Target, a YbhB/YbcL family Raf kinase inhibitor-like protein from Pseudomonadota: MVVTSPDFAEGQTLALGHAYSGFGCVGSNRSPALSWQPVVGAQSYAVTVFDPDAPGGGWWHWTVANLPASTTSLPAGAGGRRGMLPQGAIQGRNDFGQVGYGGPCPPVGPGHRYVFTVHALSEMTVLVDAATAGPAFKAAIEPATIAQGTLTGLFGR

Starting nanobody: QVQLQESGGGLVQAGGSLRLSCAASGTTVSKNPSGWYRQAPGKEREFVATIFPNGYTQYADSVKGRFTISRDNAKNTVYLQMNSLKPEDTAVYYCAVKPEEDDGKMYWGQGTQVTVSS

Backbone model:
């Protein structure tokens, strides 16, 4: 599955507008736009954003599921409070403690990888809600995943 | 309604220590990012330290190794332990919380003065 973005290419540094806003982080907290090839047999899609380089086993920046099978893209800002997600989509709780997208806020030092993954699922819905944390969200989508693709951005400060 | 009350500021000699407290109401410090900022006279308010819901902390480079942020979830209180204080740490220190409910709006306490004499 090919995943692309008009906002960044594989291995490219994410623009500041996508970084977290607050507590020493001066971004605008806007999720990047994503596009992907439809997968034959997919009944729904999920999107996750995970930083594997963060201490403590990583940092979940965004989780969303129950995107209808007709969904092949998300606009920039889709992960915000006023984002334009398709009806039925559910966002989980990121590791900042908030629902939706929370952008990069790595410690000063080496840049981190931010892995954007689109998951094609065999189920129309998975059982997640606004309280579901990243590990539980992954566990809910993993049994239904039939294909996935990644696009990795970088960010450091 | 979110309310933050700082305490523990004062006058201290260089090399000394202070512990600031921030009692929160109307929000839960274990479930929302919280932290400390400071503002010296004639300067912009600057980030000092944060603690996230999962317990991860971050510090401004100028205070790293000298200041420690912590919280007491039962008291709904955030602390800033300031050691090895320097005259350049002189500022009004503000507690801050970023609750989800208000579009991630930052809430501020009234501030507590810290003055470090040489």
């Amino acid at each position: 599955m090919v995943v692309t973005s008009p906002d960044f290419a594989e291995g490219q540094t994410l623009a500041l507008g996508h970084a977290y806003s607050g507590f020493g982080c001066v971004g605008s907290n806007r999720s990047p736009a994503l596009s992907w090839q439809p997968v034959v047999g997919a009944q729904s899609y999920a999107v996750t954003v995970f930083d594997p380089d963060a201490p403590g086993g990583g940092w979940w920046h965004w989780t969303v599921a129950n995107l209808p099978a007709s969904t092949t893209s998300l606009p920039a800002g889709a992960g915000g409070r006023r984002g334009m997600l398709p009806q039925g989509a559910i966002q989980g709780r990121n590791d900042f403690g908030q629902v939706g997208y929370g952008g990069p806020c790595p410690p000063v030092g080496p840049g981190h990888r931010y892995v954007f993954t689109v998951h094609a699922l065999s189920e129309m819905t998975v059982l997640v809600d606004a309280a579901t944390a990243g590990p539980a969200f992954k566990a809910a989508i993993e049994p239904a995943t039939i294909a996935q693709g990644t696009l990795t951005g970088l960010f450091g400060r | 309604q979110v309310q933050l009350q700082e305490s523990g500021g004062g006058l201290v000699q260089a090399g000394g220590s202070l512990r600031l407290s921030c009692a929160a109401s109307g929000t839960t410090v274990s479930k929302n990012p919280s932290g400390w900022y400071r503002q010296a006279p004639g300067k912009e308010r600057e980030f000092v330290a944060t603690i996230f819901p999962n317990g991860y902390t971050q510090y401004a480079d100028s205070v790293k190794g000298r200041f420690t942020i912590s919280r007491d979830n039962a008291k709904n209180t955030v602390y800033l332990q300031m050691n090895s204080l320097k005259p350049e740490d002189t500022a009004v220190y503000y507690c801050a919380v970023k609750p989800e409910e208000d579009d991630g709006k930052m809430y501020w306490g009234q501030g507590t003065q810290v003055t470090v004499s040489s």

The site consists mostly of target loops. Target F23 sits among binder P33, Y37, F47, T50, A96, K98 and M106, while the binder's CDR2 covers target W59 and F96. In CDR3, E100 and D103 form salt bridges with target R93 and R81, respectively. Both chains are numbered sequentially.

All structures and binding effects here are computed, and none has been tested experimentally. Each candidate is made from the incumbent, the best design so far, and compared with it.

How does a candidate with E to I at position 100 and M to Y at position 106 stack up against the starting design?

Prediction: Far behind it. Besides its salt bridge, binder E100 hydrogen-bonds to the target's V99 backbone, and M106 rests against target F23. Isoleucine's side chain can make neither polar bond, and tyrosine may crowd F23, but no reliable pose emerges to show which matters.

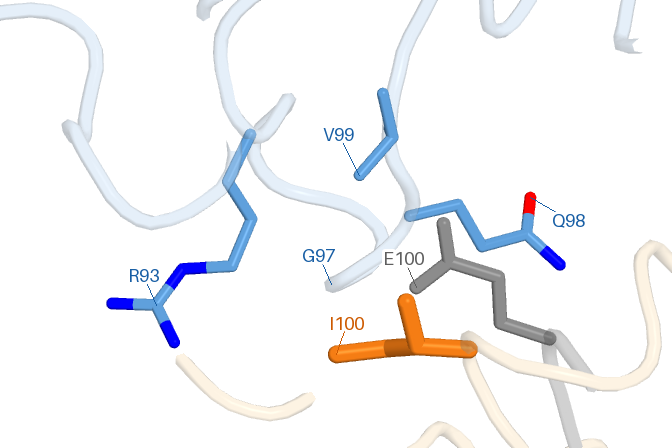
E to I at position 100 near target R93, Q98 and V99, with the old side chain gray, the new one orange and target residues blue. These views use one predicted model apiece and draw its polar contacts as dashes; some don't hold up in repeat predictions, and the text doesn't count them.

Do F to L at position 52 and D to E at position 103 make the association less stable?

Prediction: Yes, it becomes less stable. In CDR2, leucine still meets target W59 and F96, though without an aromatic face. The longer acid at 103 shifts its salt bridge from target R81 to R82, and binder K98 loses target Y20. Either mutation could be responsible.

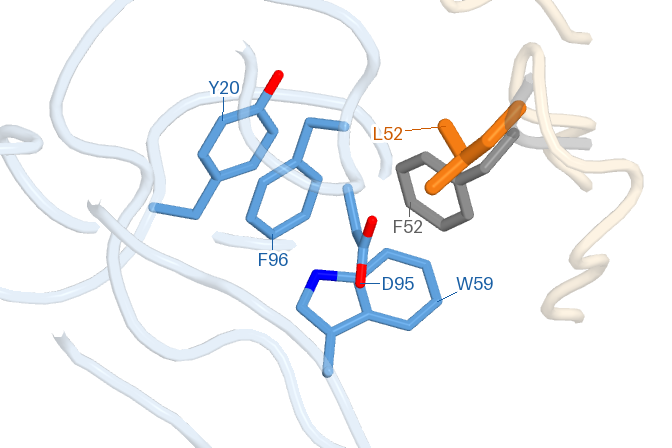
F to L at position 52, with target W59 and F96.

Does D to Q at position 102 improve binding, or is it a liability?

Prediction: It improves binding, and this candidate becomes the incumbent. The CDR3 aspartate only grazes target R81, and glutamine has no lasting partner, so the benefit is probably indirect. Binder P33 gains contact with target F96, and E100 switches its salt bridge from target R93 to R81.

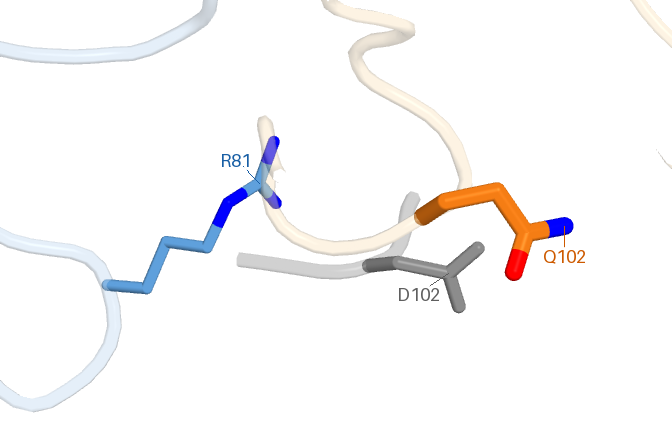
D to Q at position 102, with target R81.

Where does E to Q at position 100 stand against the incumbent?

Prediction: Roughly level, so the incumbent stays. Glutamine gives up the bonds to target R81 but still lies against Q98 and V99 and hydrogen-bonds to the V99 backbone. Binder P33 and P53 pick up contacts with target Q98 and G97, respectively. The charge appears dispensable here.

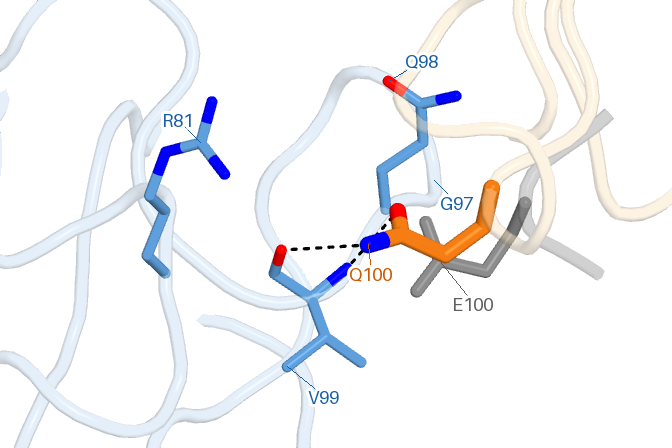
E to Q at position 100, with target R81, Q98 and V99.

Is the complex less stable with G to K at position 104?

Prediction: Yes, stability drops. This CDR3 glycine brushes target R81 and Q98, whereas lysine finds no steady partner and may be repelled by the arginine. Binder K98 loses its backbone hydrogen bond to target Q98, and E100 loses its salt bridge.

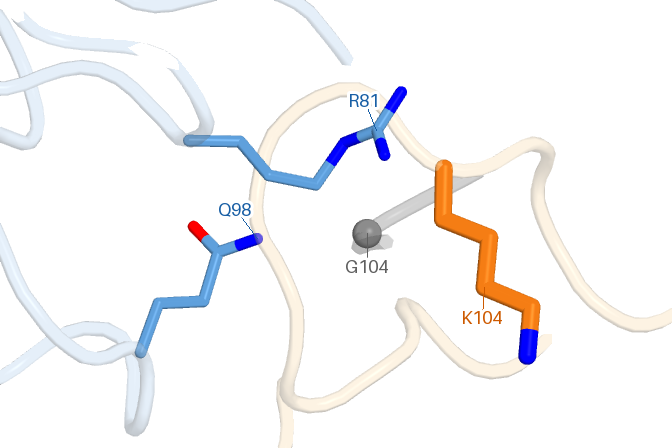
G to K at position 104, with target R81 and Q98.

Does G to A at position 104 help binding or hinder it?

Prediction: It hinders binding. Alanine only skims target Q98, and binder K98 again loses its backbone bond to that residue, although new bonds form nearby. A methyl group may disturb the loop while adding too little contact to compensate.

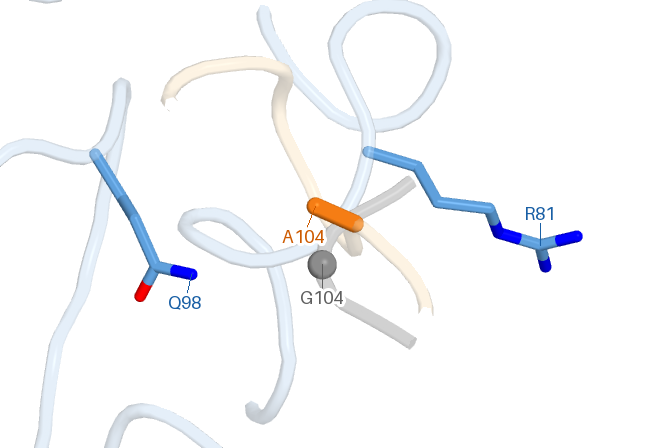
G to A at position 104, with target R81 and Q98.

How do G to V at position 35 and A to D at position 96 compare with the incumbent?

Prediction: They fall far behind. Both small binder residues border target F23, the alanine more closely. No dependable pose results, but added bulk and a buried charge would plausibly both be unwelcome beside that ring.

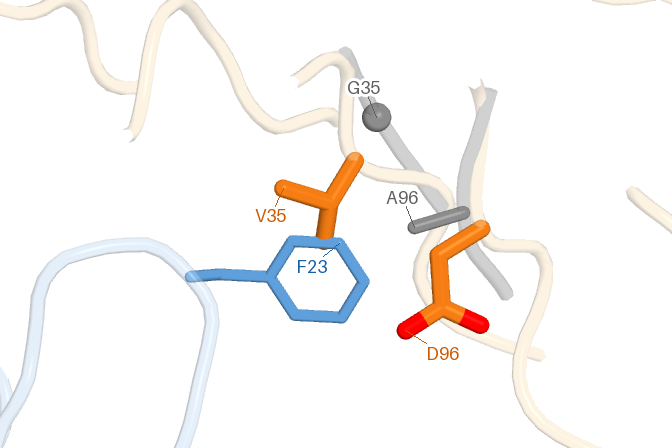
G to V at position 35 and A to D at position 96 beside target F23, overlaid on the incumbent's pose.

Do V to Y at position 97 and K to R at position 98 destabilize the association?

Prediction: Yes, greatly. Binder position 97 is marginal to target F23 with either side chain. Arginine at 98 keeps lysine's contact with F23 and its bond to the target's S21 backbone, but loses target Y20 and Q98. That suggests a poorer fit, though the tyrosine may also contribute.

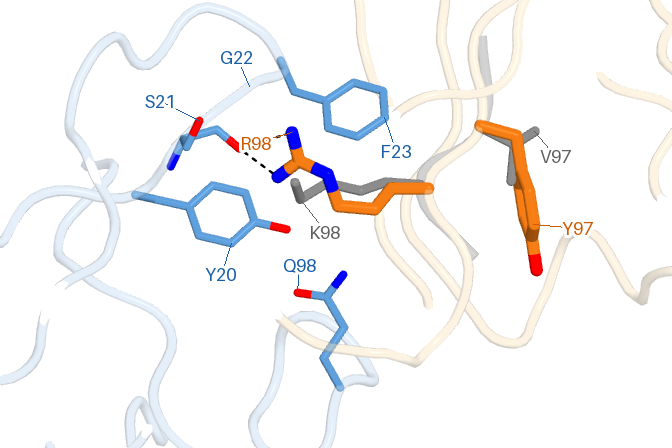
V to Y at position 97 and K to R at position 98, with target Y20, S21, F23 and Q98.

Are F to Y at position 52 and A to M at position 96 an asset or a liability?

Prediction: A large liability. Tyrosine still touches target W59 and F96, and methionine still touches F23. However, binder E100 leaves target V99 for Y20, and K98 loses its bond to target Q98. The extra bulk may displace CDR3.

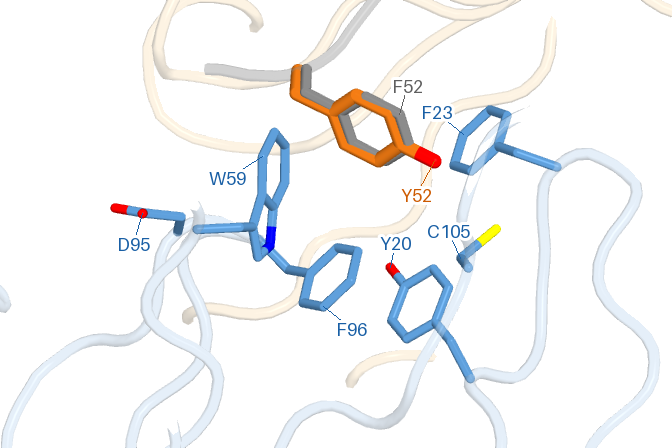
F to Y at position 52, with target W59, D95 and F96.

How does F to Y at position 52 fare when paired with E to F at position 100?

Prediction: Far behind the incumbent. Tyrosine keeps the same target partners. Phenylalanine lies against target Q98 and V99 but forfeits the bonds to R81 and the V99 backbone. Neither mutation is tried alone, so the cost cannot be divided.

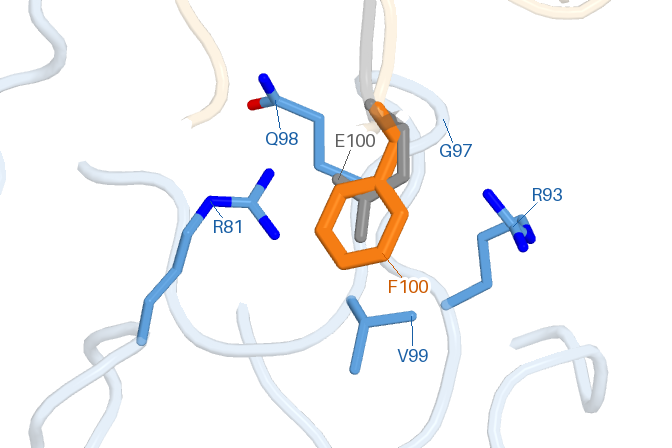
E to F at position 100, with target R81, Q98 and V99.

Does stability fall with K to V at position 98 and E to D at position 100?

Prediction: Yes, steeply, and the binder's placement becomes uncertain. Both CDR3 side chains get shorter. Valine probably cannot span target Y20, S21 and F23 as lysine does, and aspartate may fall short of the V99 backbone.

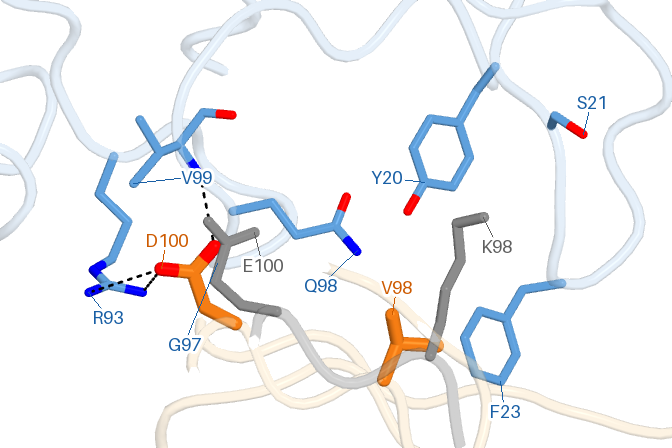
K to V at position 98 and E to D at position 100, with target Y20, S21, F23 and V99.

Do K to S at position 31 and P to F at position 33 aid binding or harm it?

Prediction: They harm it badly, leaving no trustworthy pose. In CDR1, K31 hardly reaches target G97, while P33 nestles against target F23 and F96. Replacing the compact proline is the likelier cause, though this pair cannot establish that.

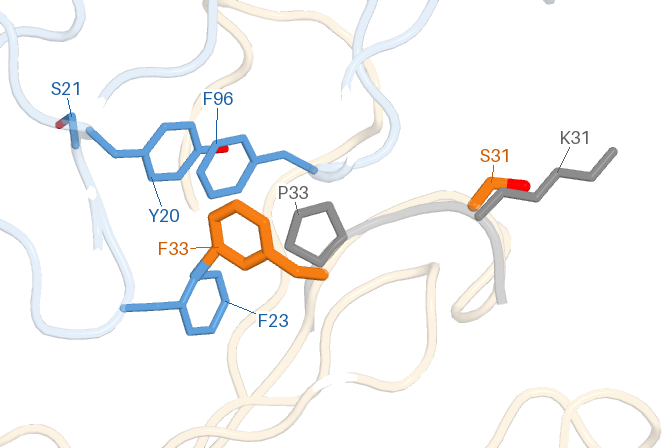
K to S at position 31 and P to F at position 33, with target F23 and F96.

How do Y to L at position 56 and G to Y at position 104 stack up against the incumbent?

Prediction: Ahead of it, and both mutations are carried forward. Leucine preserves CDR2's contacts with target P55 and W59. Tyrosine at 104 rests against target R81 and Q98, whose flat end groups suit an aromatic ring. Binder N32 gains a hydrogen bond to the target's G97 backbone, and E100 returns to target R93, while K98 and E100 lose target Q98. The gain belongs to the pair.

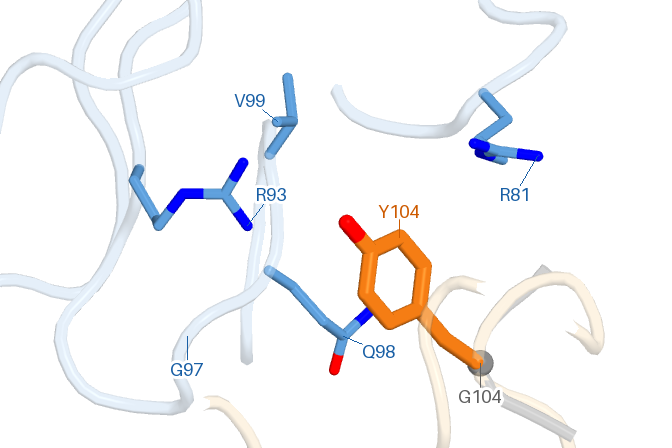
G to Y at position 104, with target R81 and Q98.

Is the association less stable with E to W at position 100 and Y to G at position 104?

Prediction: Yes, much less stable. Tryptophan trades the salt bridge with target R93 for contact with Q98 and V99. Glycine gives up the ring's contact with target R81, and binder N32 loses its hydrogen bond. Both mutations may contribute.

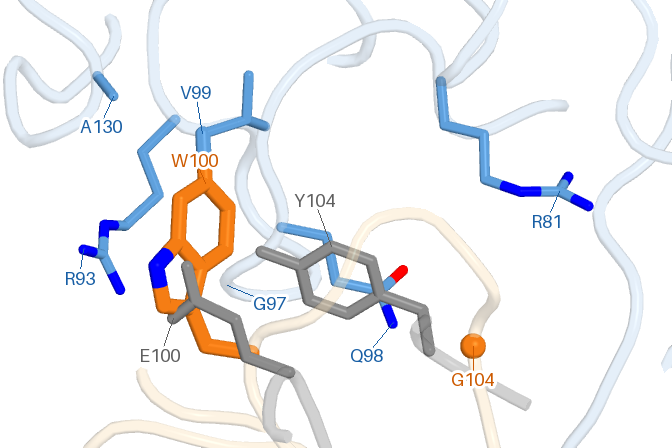
E to W at position 100 and Y to G at position 104, with target R81, R93, Q98 and V99.

Do G to A at position 35 and A to F at position 96 improve binding, or are they a liability?

Prediction: They are a severe liability, and no convincing pose is found. Both enlarge the binder's lining around target F23, probably filling space the target's ring needs.

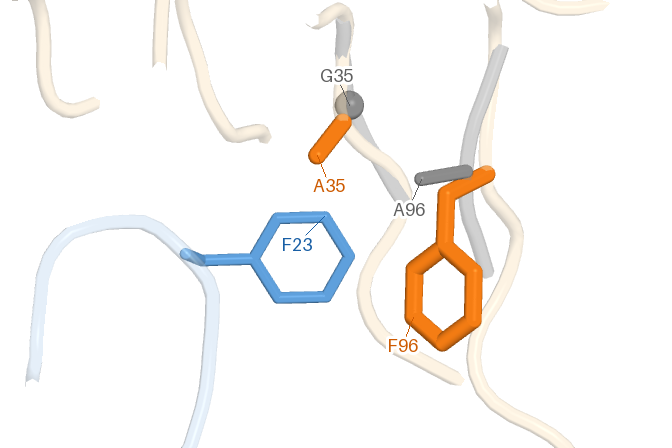
G to A at position 35 and A to F at position 96 beside target F23, overlaid on the incumbent's pose.

Where does Y to V at position 104 leave the binder relative to the incumbent?

Prediction: Far behind. Valine holds neither target R81 nor Q98, and binder N32 loses its bond to target G97. New contacts elsewhere in CDR3 do not compensate. This single mutation suggests that the tyrosine's reach and flat face matter, beyond hydrophobicity alone.

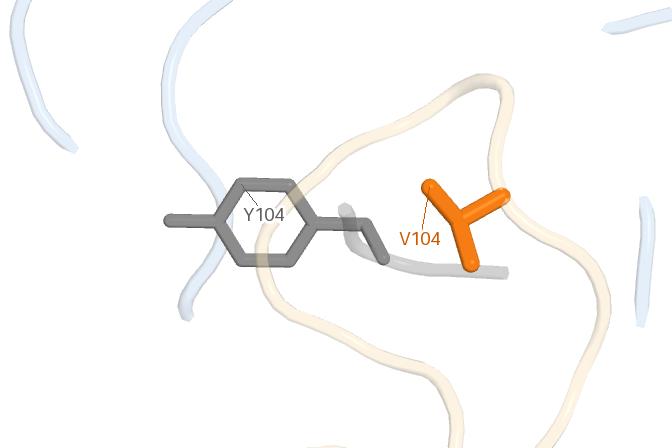
Y to V at position 104, with the incumbent overlaid on the new pose and no target residue near enough to draw.

Does P to Y at position 33 make the association less stable?

Prediction: Yes, by a wide margin, with no reliable pose. As with phenylalanine, a large ring probably cannot fit where proline meets target F23 and F96, and CDR1 may also need proline's rigidity.

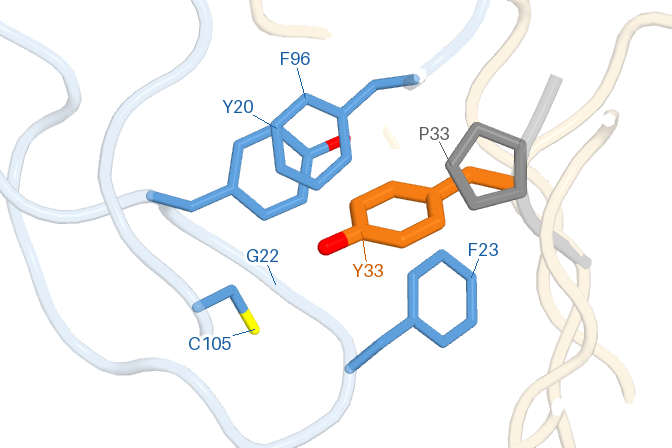
P to Y at position 33 near target F23 and F96, overlaid on the incumbent's pose.

The best design overall carries Y to L at position 56, D to Q at position 102 and G to Y at position 104. It is predicted to bind far better than the start, with moderate confidence in the modeled interface.

Final nanobody: QVQLQESGGGLVQAGGSLRLSCAASGTTVSKNPSGWYRQAPGKEREFVATIFPNGLTQYADSVKGRFTISRDNAKNTVYLQMNSLKPEDTAVYYCAVKPEEQDYKMYWGQGTQVTVSS

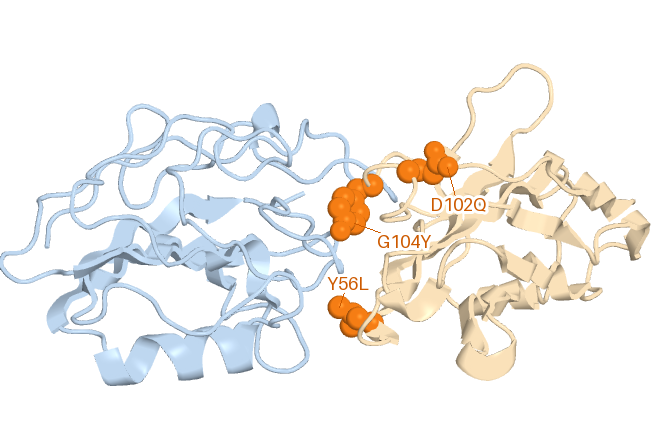
The final complex, with the target pale blue, the binder pale orange and side chains that differ from the start as orange spheres.

What does this target want from a binder? The predictions favor a snug pocket for target F23, lined by binder P33, Y37, F47, T50, K98 and M106, with small G35 and A96 leaving room. Lysine at 98 also reaches target Y20 and the S21 backbone. In CDR2, F52 covers target W59 and F96, L56 offers a nonpolar surface to target P55 and W59, and Q58 hydrogen-bonds to target R157 and the C105 backbone.

In CDR3, they favor tyrosine at 104 against target R81 and Q98, beside D103's salt bridge to R81. Position 100 suits a long polar side chain, glutamate or glutamine, and glutamine is preferred to aspartate at 102.

They disfavor tyrosine at 33 and lysine, alanine or valine at 104. On the weaker evidence of paired mutations, they also argue against enlarging 35 or 96, replacing F52 or K98, and putting hydrophobic residues at 100.